Student: What are the two sequences?

Tutor: The target is a copper(I)-binding protein from Vibrionaceae: MTSFKSFVAAIAFMVAPFVHAHGEFFIHDAYARATAPGAPNSAAFMVIDNQSKVLKRVVSASTPAAKRVELHEHAMVDGMMEMRQIAQILVPKGEQVTLKPGGLHVMLFDLTQPLKVGEHISLTLNTADGHSLTKKIPVKSVMAGMKHHGKEMHANHE

The starting binder is a nanobody, numbered sequentially along its chain: EVQLAESGGGLVEPGGSLRLSCAASGRTGGIESMGWGRQAPGKQRELVATIFFDGSTKYVDSVKGRFTISRDNAKNTVYLQMNSLKPEDTAVYYCNALGWGPSGKSENSWGQGTQVTVSS

Computed backbone of the complex, before any changes:
């Protein structure tokens, strides 16, 4: 009869805390739409990420780049698309909410200057619990993902 | 403030194709989306295809897979490619733009319409 003895080495993993300094509420993939000449308004889009254990309610936003900022949605009313102001954006605990064209978005009314590709603006979101989150976001062209008749346009001869 | 000019309507047999065009002019910088509505006699206008400024699209179920909306931003023009046309597609087709007016309220603008008739 063979006796088998195994030594089990206890490996103590030191788990460093992954404490974020920012309180578990984040903005990802944010951008503001570059403006056409003479356009007085624009919009901002993002992913709002609530890694906290409580519901977060975004109730307002601000930027030095615009005189008035509003939270908006698209809605179908009697077969017609409307854009309308909403009082808040709910971000459930542990979830993300995407602000995108055709959905929820942040409207930037009465721009102080045109928004040009390559620039950044500072955008602040305010939550009902009294916290604020400010992020520097890039200005992007409306053309960035768009294709003419399903093909990208090339300026160079090939 | 936004002016929309449609073209491309006509008479076509069932199973045929048409391509509608709509050129936008005027104060186009506030446009969030462009699209196409249609109105058959005695019916309410229905929005059937929409394209947003980022190129994303939405369609009503009755035209999915048959109609394709696209945009030429250099010309400020949208197109509706209509394939596999059916008699129930017969309507006046109106170009639509949704955007913001000077007052900060959303506005729908409509063209004068182009007739599409699908019959044998």
């Amino acid at each position: 009869m063979t006796s088998f003895k195994s030594f089990v080495a206890a490996i103590a993993f030191m788990v460093a805390p992954f404490v974020h300094a920012h309180g578990e509420f984040f903005i990802h993939d944010a951008y503001a739409r570059a403006t056409a000449p003479g356009a007085p308004n624009s919009a901002a889009f993002m992913v709002i990420d609530n890694q906290s254990k409580v519901l977060k309610r975004v109730v307002s936003a601000s930027t030095p780049a615009a005189k008035r900022v509003e939270l908006h949605e698209h809605a179908m009313v009697d077969g017609m698309m409307e854009m309308r102001q909403i009082a808040q954006i709910l971000v459930p605990k542990g979830e993300q909410v995407t602000l995108k064209p055709g959905g929820l978005h942040v409207m930037l009314f009465d721009l102080t200057q045109p928004l040009k590709v390559g620039e950044h603006i500072s955008l602040t979101l305010n939550t009902a619990d009294g916290h604020s989150l400010t992020k520097k976001i890039p200005v992007k062209s409306v053309m960035a993902g768009m294709k003419h008749h399903g093909k990208e346009m090339h300026a160079n001869h090939e | 403030e936004v002016q929309l000019a449609e073209s491309g309507g006509g008479l076509v047999e069932p199973g045929g194709s048409l391509r509608l065009s709509c050129a936008a002019s005027g104060r186009t910088g506030g446009i969030e989306s462009m699209g196409w509505g249609r109105q058959a006699p005695g019916k309410q206008r229905e929005l059937v295809a929409t394209i947003f400024f980022d190129g994303s699209t939405k369609y009503v179920d009755s035209v999915k897979g048959r109609f394709t909306i696209s945009r030429d931003n250099a010309k400020n023009t949208v197109y509706l490619q209509m394939n596999s046309l059916k008699p129930e597609d017969t309507a006046v087709y109106y170009c639509n733009a949704l955007g913001w007016g000077p007052s900060g309220k959303s506005e729908n603008s409509w063209g004068q319409g182009t007739q599409v008739t699908v019959s044998s």

Student: Where do they meet?

Tutor: On a surface made mostly of target strands and loops, including Met80, Met81, Met83, His72, Arg33 and Pro101. All structures and outcomes here come from computer predictions, not measurements. Each round is compared with the template, the best design so far.

Student: Take E32H, in CDR1. The binder's Glu32 forms a salt bridge with the target's Arg33 and rests against Met83. How does the variant compare?

Tutor: It is predicted to bind comparably, so the template stays. The pose shifts, and His32 hydrogen-bonds to the target's His74 while touching Met83 and Pro101. These contacts may offset the lost salt bridge.

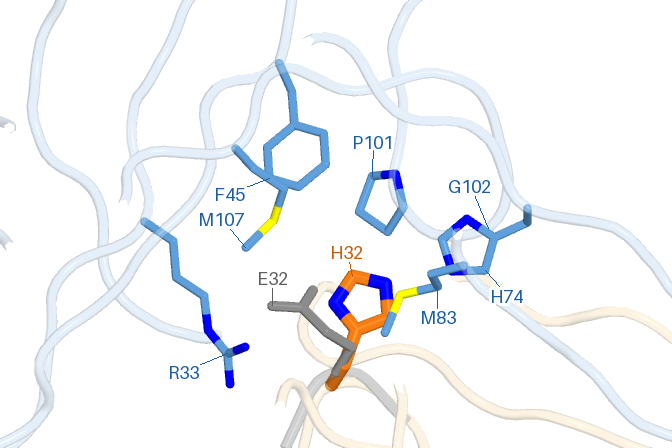
E32H near target Arg33, His74 and Met83, with the old side chain gray, the new one orange and target residues blue. These views use one predicted model apiece and draw its polar contacts as dashes; a bond that most other predictions lack is treated as absent in the text.

Student: In CDR2, Asp54 lies against the target's Pro101. Is D54S going to bind worse?

Tutor: Yes, the prediction is worse, and we keep Asp54. Serine still touches Pro101, so the contacts don't explain the loss.

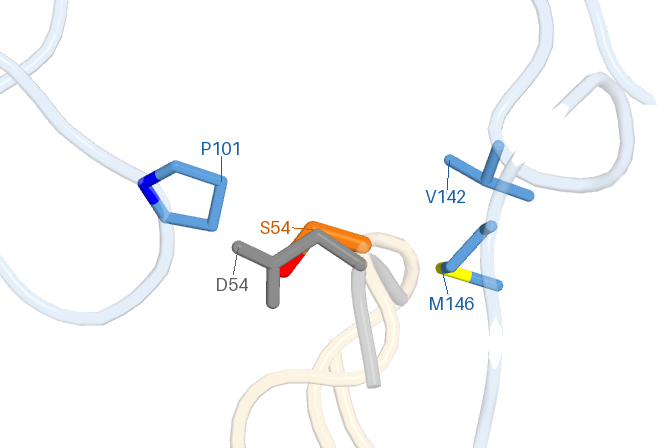
D54S with target Pro101, Val142 and Met146.

Student: Consider F52Y/F53M/L98D. In CDR2, Phe52 touches the target's Met81, Pro101 and Gly102, and Phe53 touches Arg33, Phe45, Pro101 and Val142. In CDR3, Leu98 covers target residues Met81 to Met83. Stronger or weaker?

Tutor: Much weaker in the prediction, and the set is dropped. No reliable binding arrangement emerges. Burying aspartate's charge among methionines could be costly, but no single mutation can be blamed.

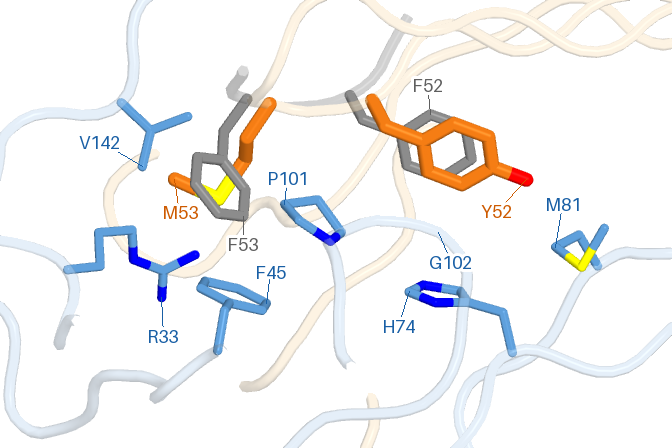
F52Y and F53M with target Arg33, Phe45, Met81 and Pro101.

Student: Ser56 in CDR2 just grazes the target's Pro101. Is S56L expected to enhance or reduce affinity?

Tutor: It is expected to reduce it, so serine stays. Leucine does settle against Pro101, but the pose shifts. Accommodating its bulk may disturb the fit elsewhere.

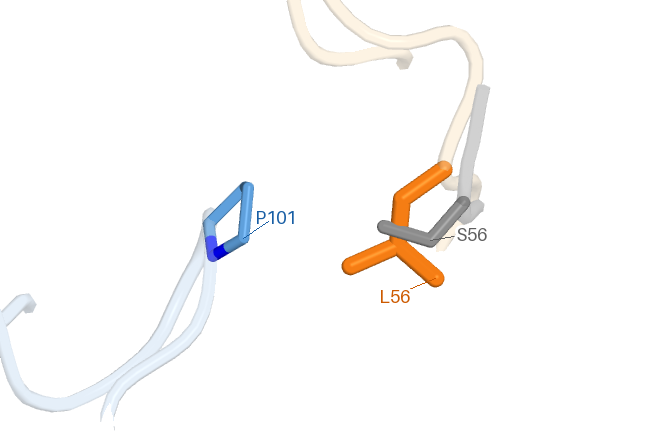
S56L beside target Pro101.

Student: F53Q changes the ring that lies on the target's Arg33, Phe45, Pro101 and Val142. How does that compare?

Tutor: Predicted binding is about the same, and Phe53 remains. Gln53 gives up the other contacts but lies along Arg33 and hydrogen-bonds to it, which plausibly makes up for the lost nonpolar packing.

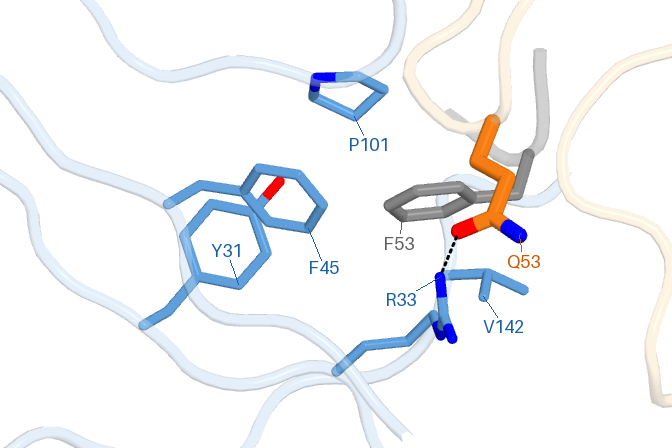
F53Q with target Arg33, Phe45, Pro101 and Val142.

Student: G29Q/F53W/G55L changes that ring along with two glycines. Gly29 in CDR1 brushes the target's Ala36 and Ala39, and Gly55 in CDR2 has no lasting contact. Does it bind worse?

Tutor: No, it is predicted to bind better, and it becomes the template. With a shift in pose, Gln29 meets the target's Ala39 and Leu55 meets Val142. Trp53 keeps phenylalanine's partners and adds Tyr31 and Ser141. Covering more surface probably helps, though the credit belongs to the set.

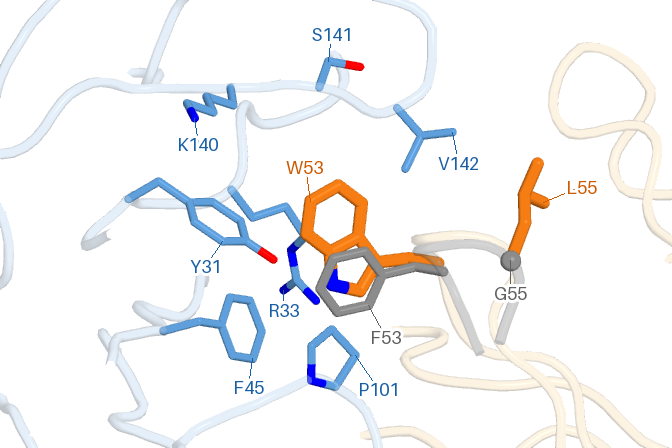
F53W and G55L with target Tyr31, Arg33, Ser141 and Val142.

Student: In D54P/L98N/G99K, Asp54 starts on the target's Pro101, Leu98 on Met81 to Met83, and CDR3's Gly99 at the edge of Met83. Stronger or weaker?

Tutor: Far weaker by prediction, so the template is unchanged. The model cannot place the binder with confidence. Proline might strain CDR2, or polar side chains might suit the methionines poorly, but these causes can't be separated.

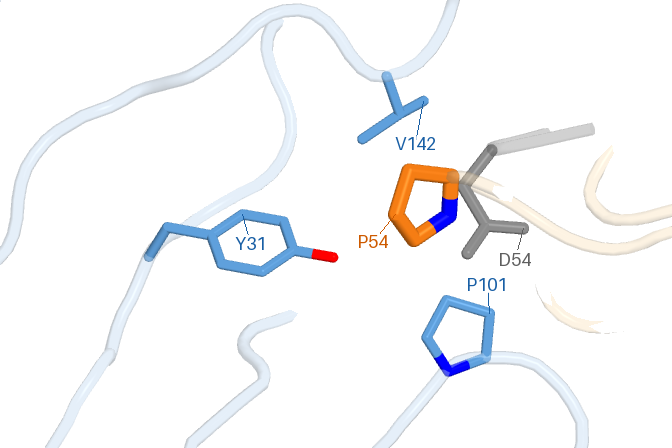
D54P with target Tyr31, Pro101 and Val142.

Student: Trp100 in CDR3 sits against the target's His72, Met83, Met107 and Phe109. What is expected of W100N's affinity?

Tutor: Neither a gain nor a loss is expected, and we keep tryptophan. Asn100 retains only Met107 and Phe109, while the pose shifts and the binder's Phe52 gains contact with the target's Met81. That rearrangement may compensate for the missing ring.

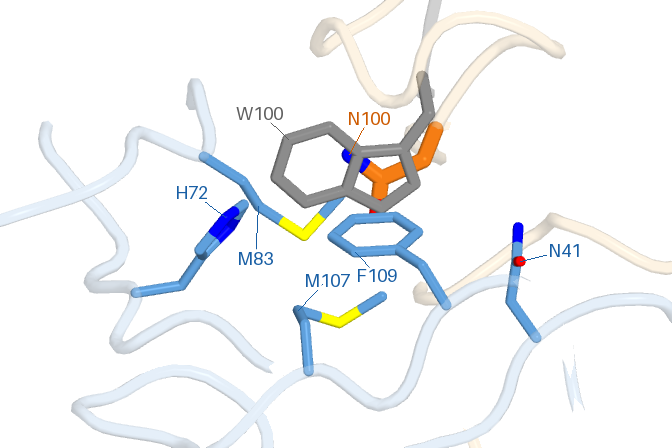
W100N with target His72, Met83, Met107 and Phe109.

Student: The binder's Thr50, in CDR2, hardly reaches the target's Met81. How does T50A compare with the template?

Tutor: It is modelled as binding comparably and isn't adopted. Alanine makes no persistent contact, and the binder's Phe52 again picks up Met81. Threonine probably contributes little here.

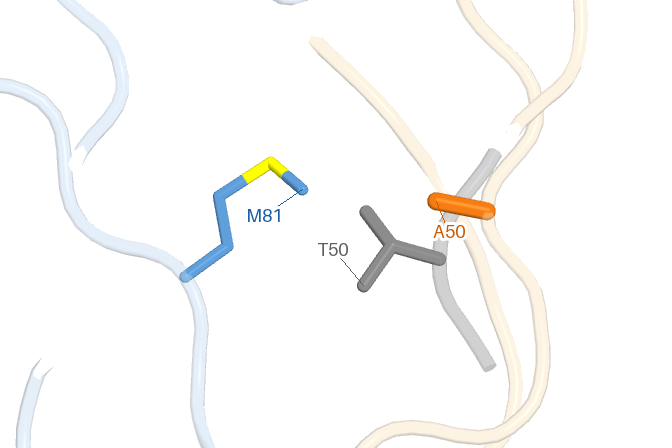
T50A near target Met81.

Student: Gly30 in CDR1 has no consistent partner on the target. Will G30V bind worse?

Tutor: No, the prediction is better, and Val30 joins the template. It rests against the target's Pro40. A small hydrophobic side chain suits proline's nonpolar ring and likely buries surface that glycine leaves uncovered.

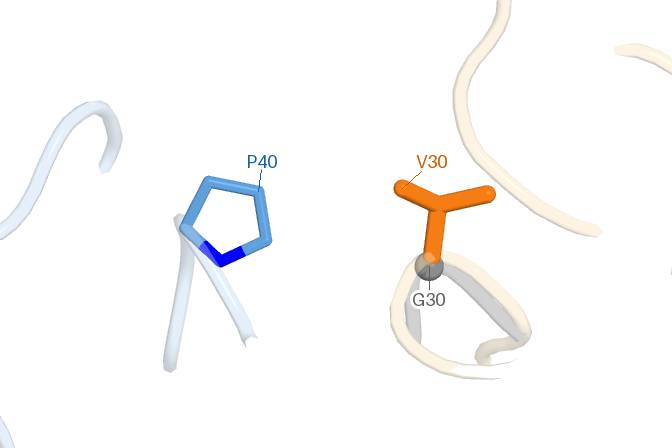
G30V beside target Pro40.

Student: Ser106 in CDR3 touches the target's Met83 and hydrogen-bonds to its backbone. Is S106R stronger or weaker?

Tutor: Neither, as computed, so serine stays. Arg106 only skims Met83. The binder's Leu98 also loses the target's Glu82, and its Asn108 loses a hydrogen bond to the Met81 backbone. In exchange, the backbones of binder Trp100 and Gly101 bond to the target's Asn41, and Phe52 reaches His74. The gains and losses seem to cancel.

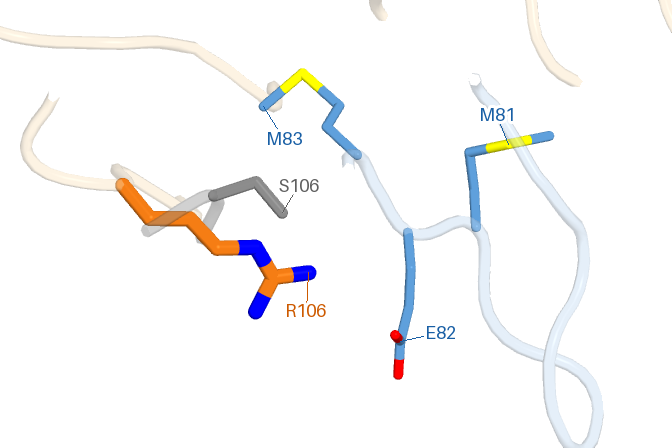
S106R with target Met81, Glu82 and Met83.

Student: E32G/F52Y/S106E alters Glu32, which pairs with the target's Arg33 and touches Met83, Phe52 on Met81, Pro101 and Gly102, and Ser106 on Met83. Enhancing or reducing?

Tutor: It is expected to reduce affinity sharply and is discarded. There is no dependable pose to inspect. Changes at binder positions 32 and 106 were each tolerated earlier, but with other residues. F52Y appears in both this set and an earlier unfavorable one, which makes it suspect, though it hasn't been tried alone.

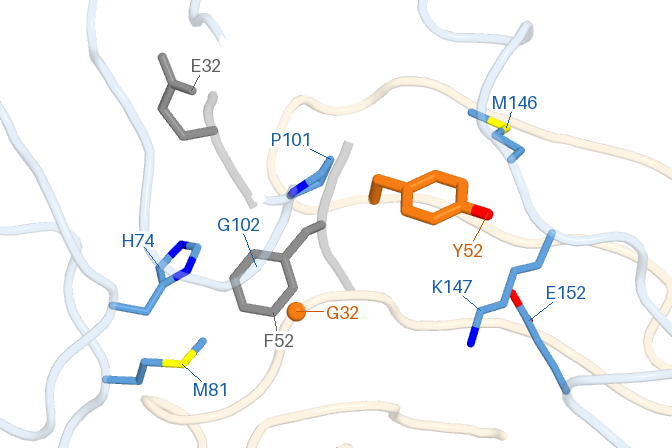
E32G and F52Y with target His74, Met81, Pro101 and Gly102.

Student: How does S106N compare, replacing the serine that bonds to the target's Met83 backbone?

Tutor: Its predicted binding is similar, and the template holds. Asparagine preserves both the hydrogen bond and the packing, and the binder's Phe52 gains the target's His74. Since arginine fares similarly without that bond, the position appears fairly permissive.

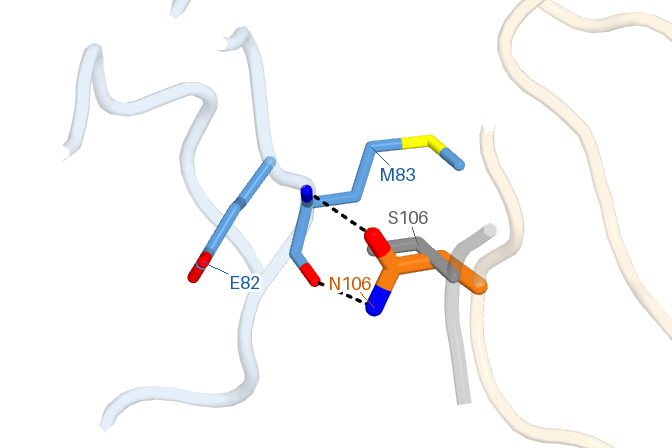
S106N with target Glu82 and Met83.

Student: W100Y swaps the ring lying against the target's His72, Met83, Met107 and Phe109. Is binding going to be worse?

Tutor: No, it is predicted to improve, and Tyr100 enters the template. Tyrosine keeps all those contacts and adds hydrogen bonds to the target's His72 and His105. Its ring suits the methionines and phenylalanine, while its hydroxyl can donate and accept hydrogen bonds. That combination likely explains its advantage over tryptophan.

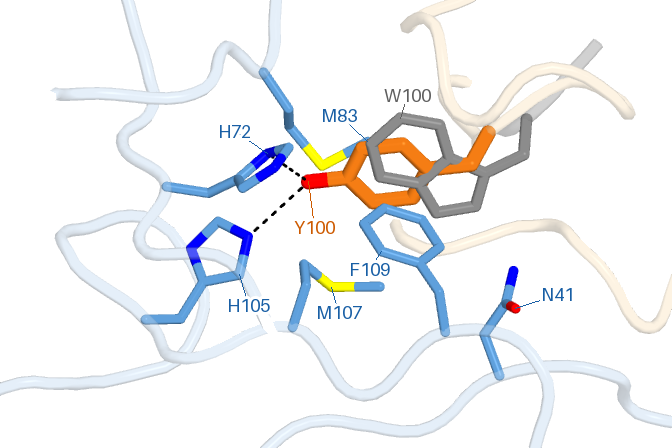
W100Y with target His72, Met83, His105, Met107 and Phe109.

Student: Y100V replaces that tyrosine, with its packing and its bonds to the target's histidines. Stronger or weaker?

Tutor: Weaker in the prediction, so tyrosine stays. Val100 still touches the target's Met83 and Phe109, and its backbone bonds to Asn41, but His72, His105 and Met107 are lost. The binder's Leu55 and Asn73 pick up the target's Met146, apparently without compensating. Asparagine matched tryptophan with reduced packing, so the missing histidine bonds may matter more than size.

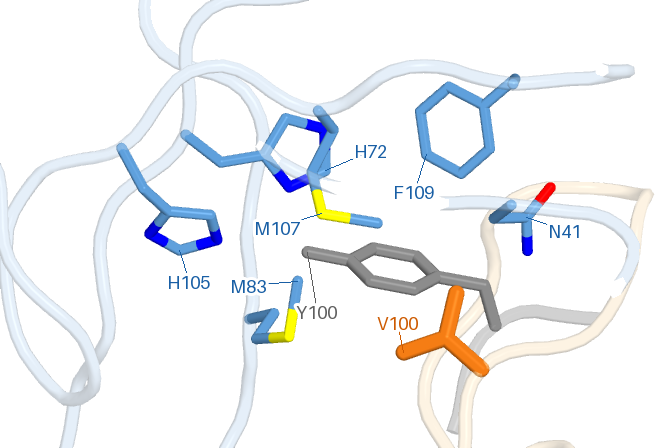
Y100V with target Asn41, His72, Met83, His105 and Phe109.

Student: Which design is best overall?

Tutor: The one carrying G29Q/G30V/F53W/G55L/W100Y. It has a confidently modelled interface and is predicted to bind far better than the starting nanobody: EVQLAESGGGLVEPGGSLRLSCAASGRTQVIESMGWGRQAPGKQRELVATIFWDLSTKYVDSVKGRFTISRDNAKNTVYLQMNSLKPEDTAVYYCNALGYGPSGKSENSWGQGTQVTVSS

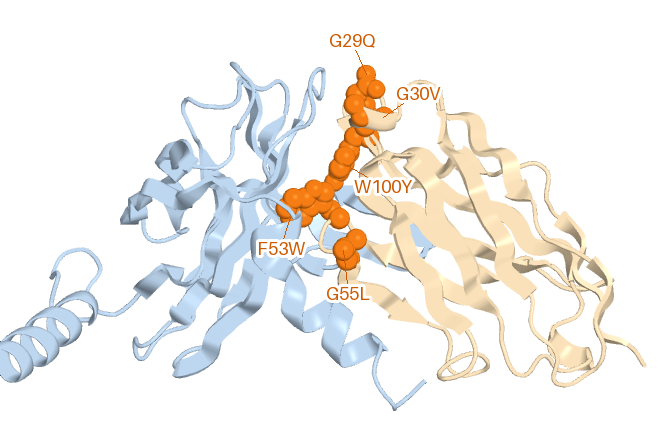
The final complex, with the target pale blue, the binder pale orange and side chains that differ from the start as orange spheres.

Student: So what does this target want from a binder?

Tutor: The predictions favor nonpolar cover for its methionines, with a few well-placed hydrogen bonds. The binder's Leu47, Phe52, Leu98 and Trp110 cover the target's stretch from Met80 to Met83, whose backbone bonds to binder Ser106 and Asn108. Binder Glu32 pairs with target Arg33, and binder Lys58 bonds to the Gly102 backbone.

At binder position 100, they favor tyrosine, which packs while bonding to the target's His72 and His105. At position 30, they favor a small hydrophobe, valine, against the target's Pro40. Gln29, Trp53 and Leu55 are favored as a group, extending contact toward the target's Ala39, Tyr31 and Val142. Binder positions 32, 50 and 106 tolerate the single mutations tried.

The predictions argue against serine at binder position 54, leucine at 56 and valine in place of Tyr100. They also suggest caution with tyrosine at 52 and polar or charged residues at 98, although that evidence comes only from combined mutations.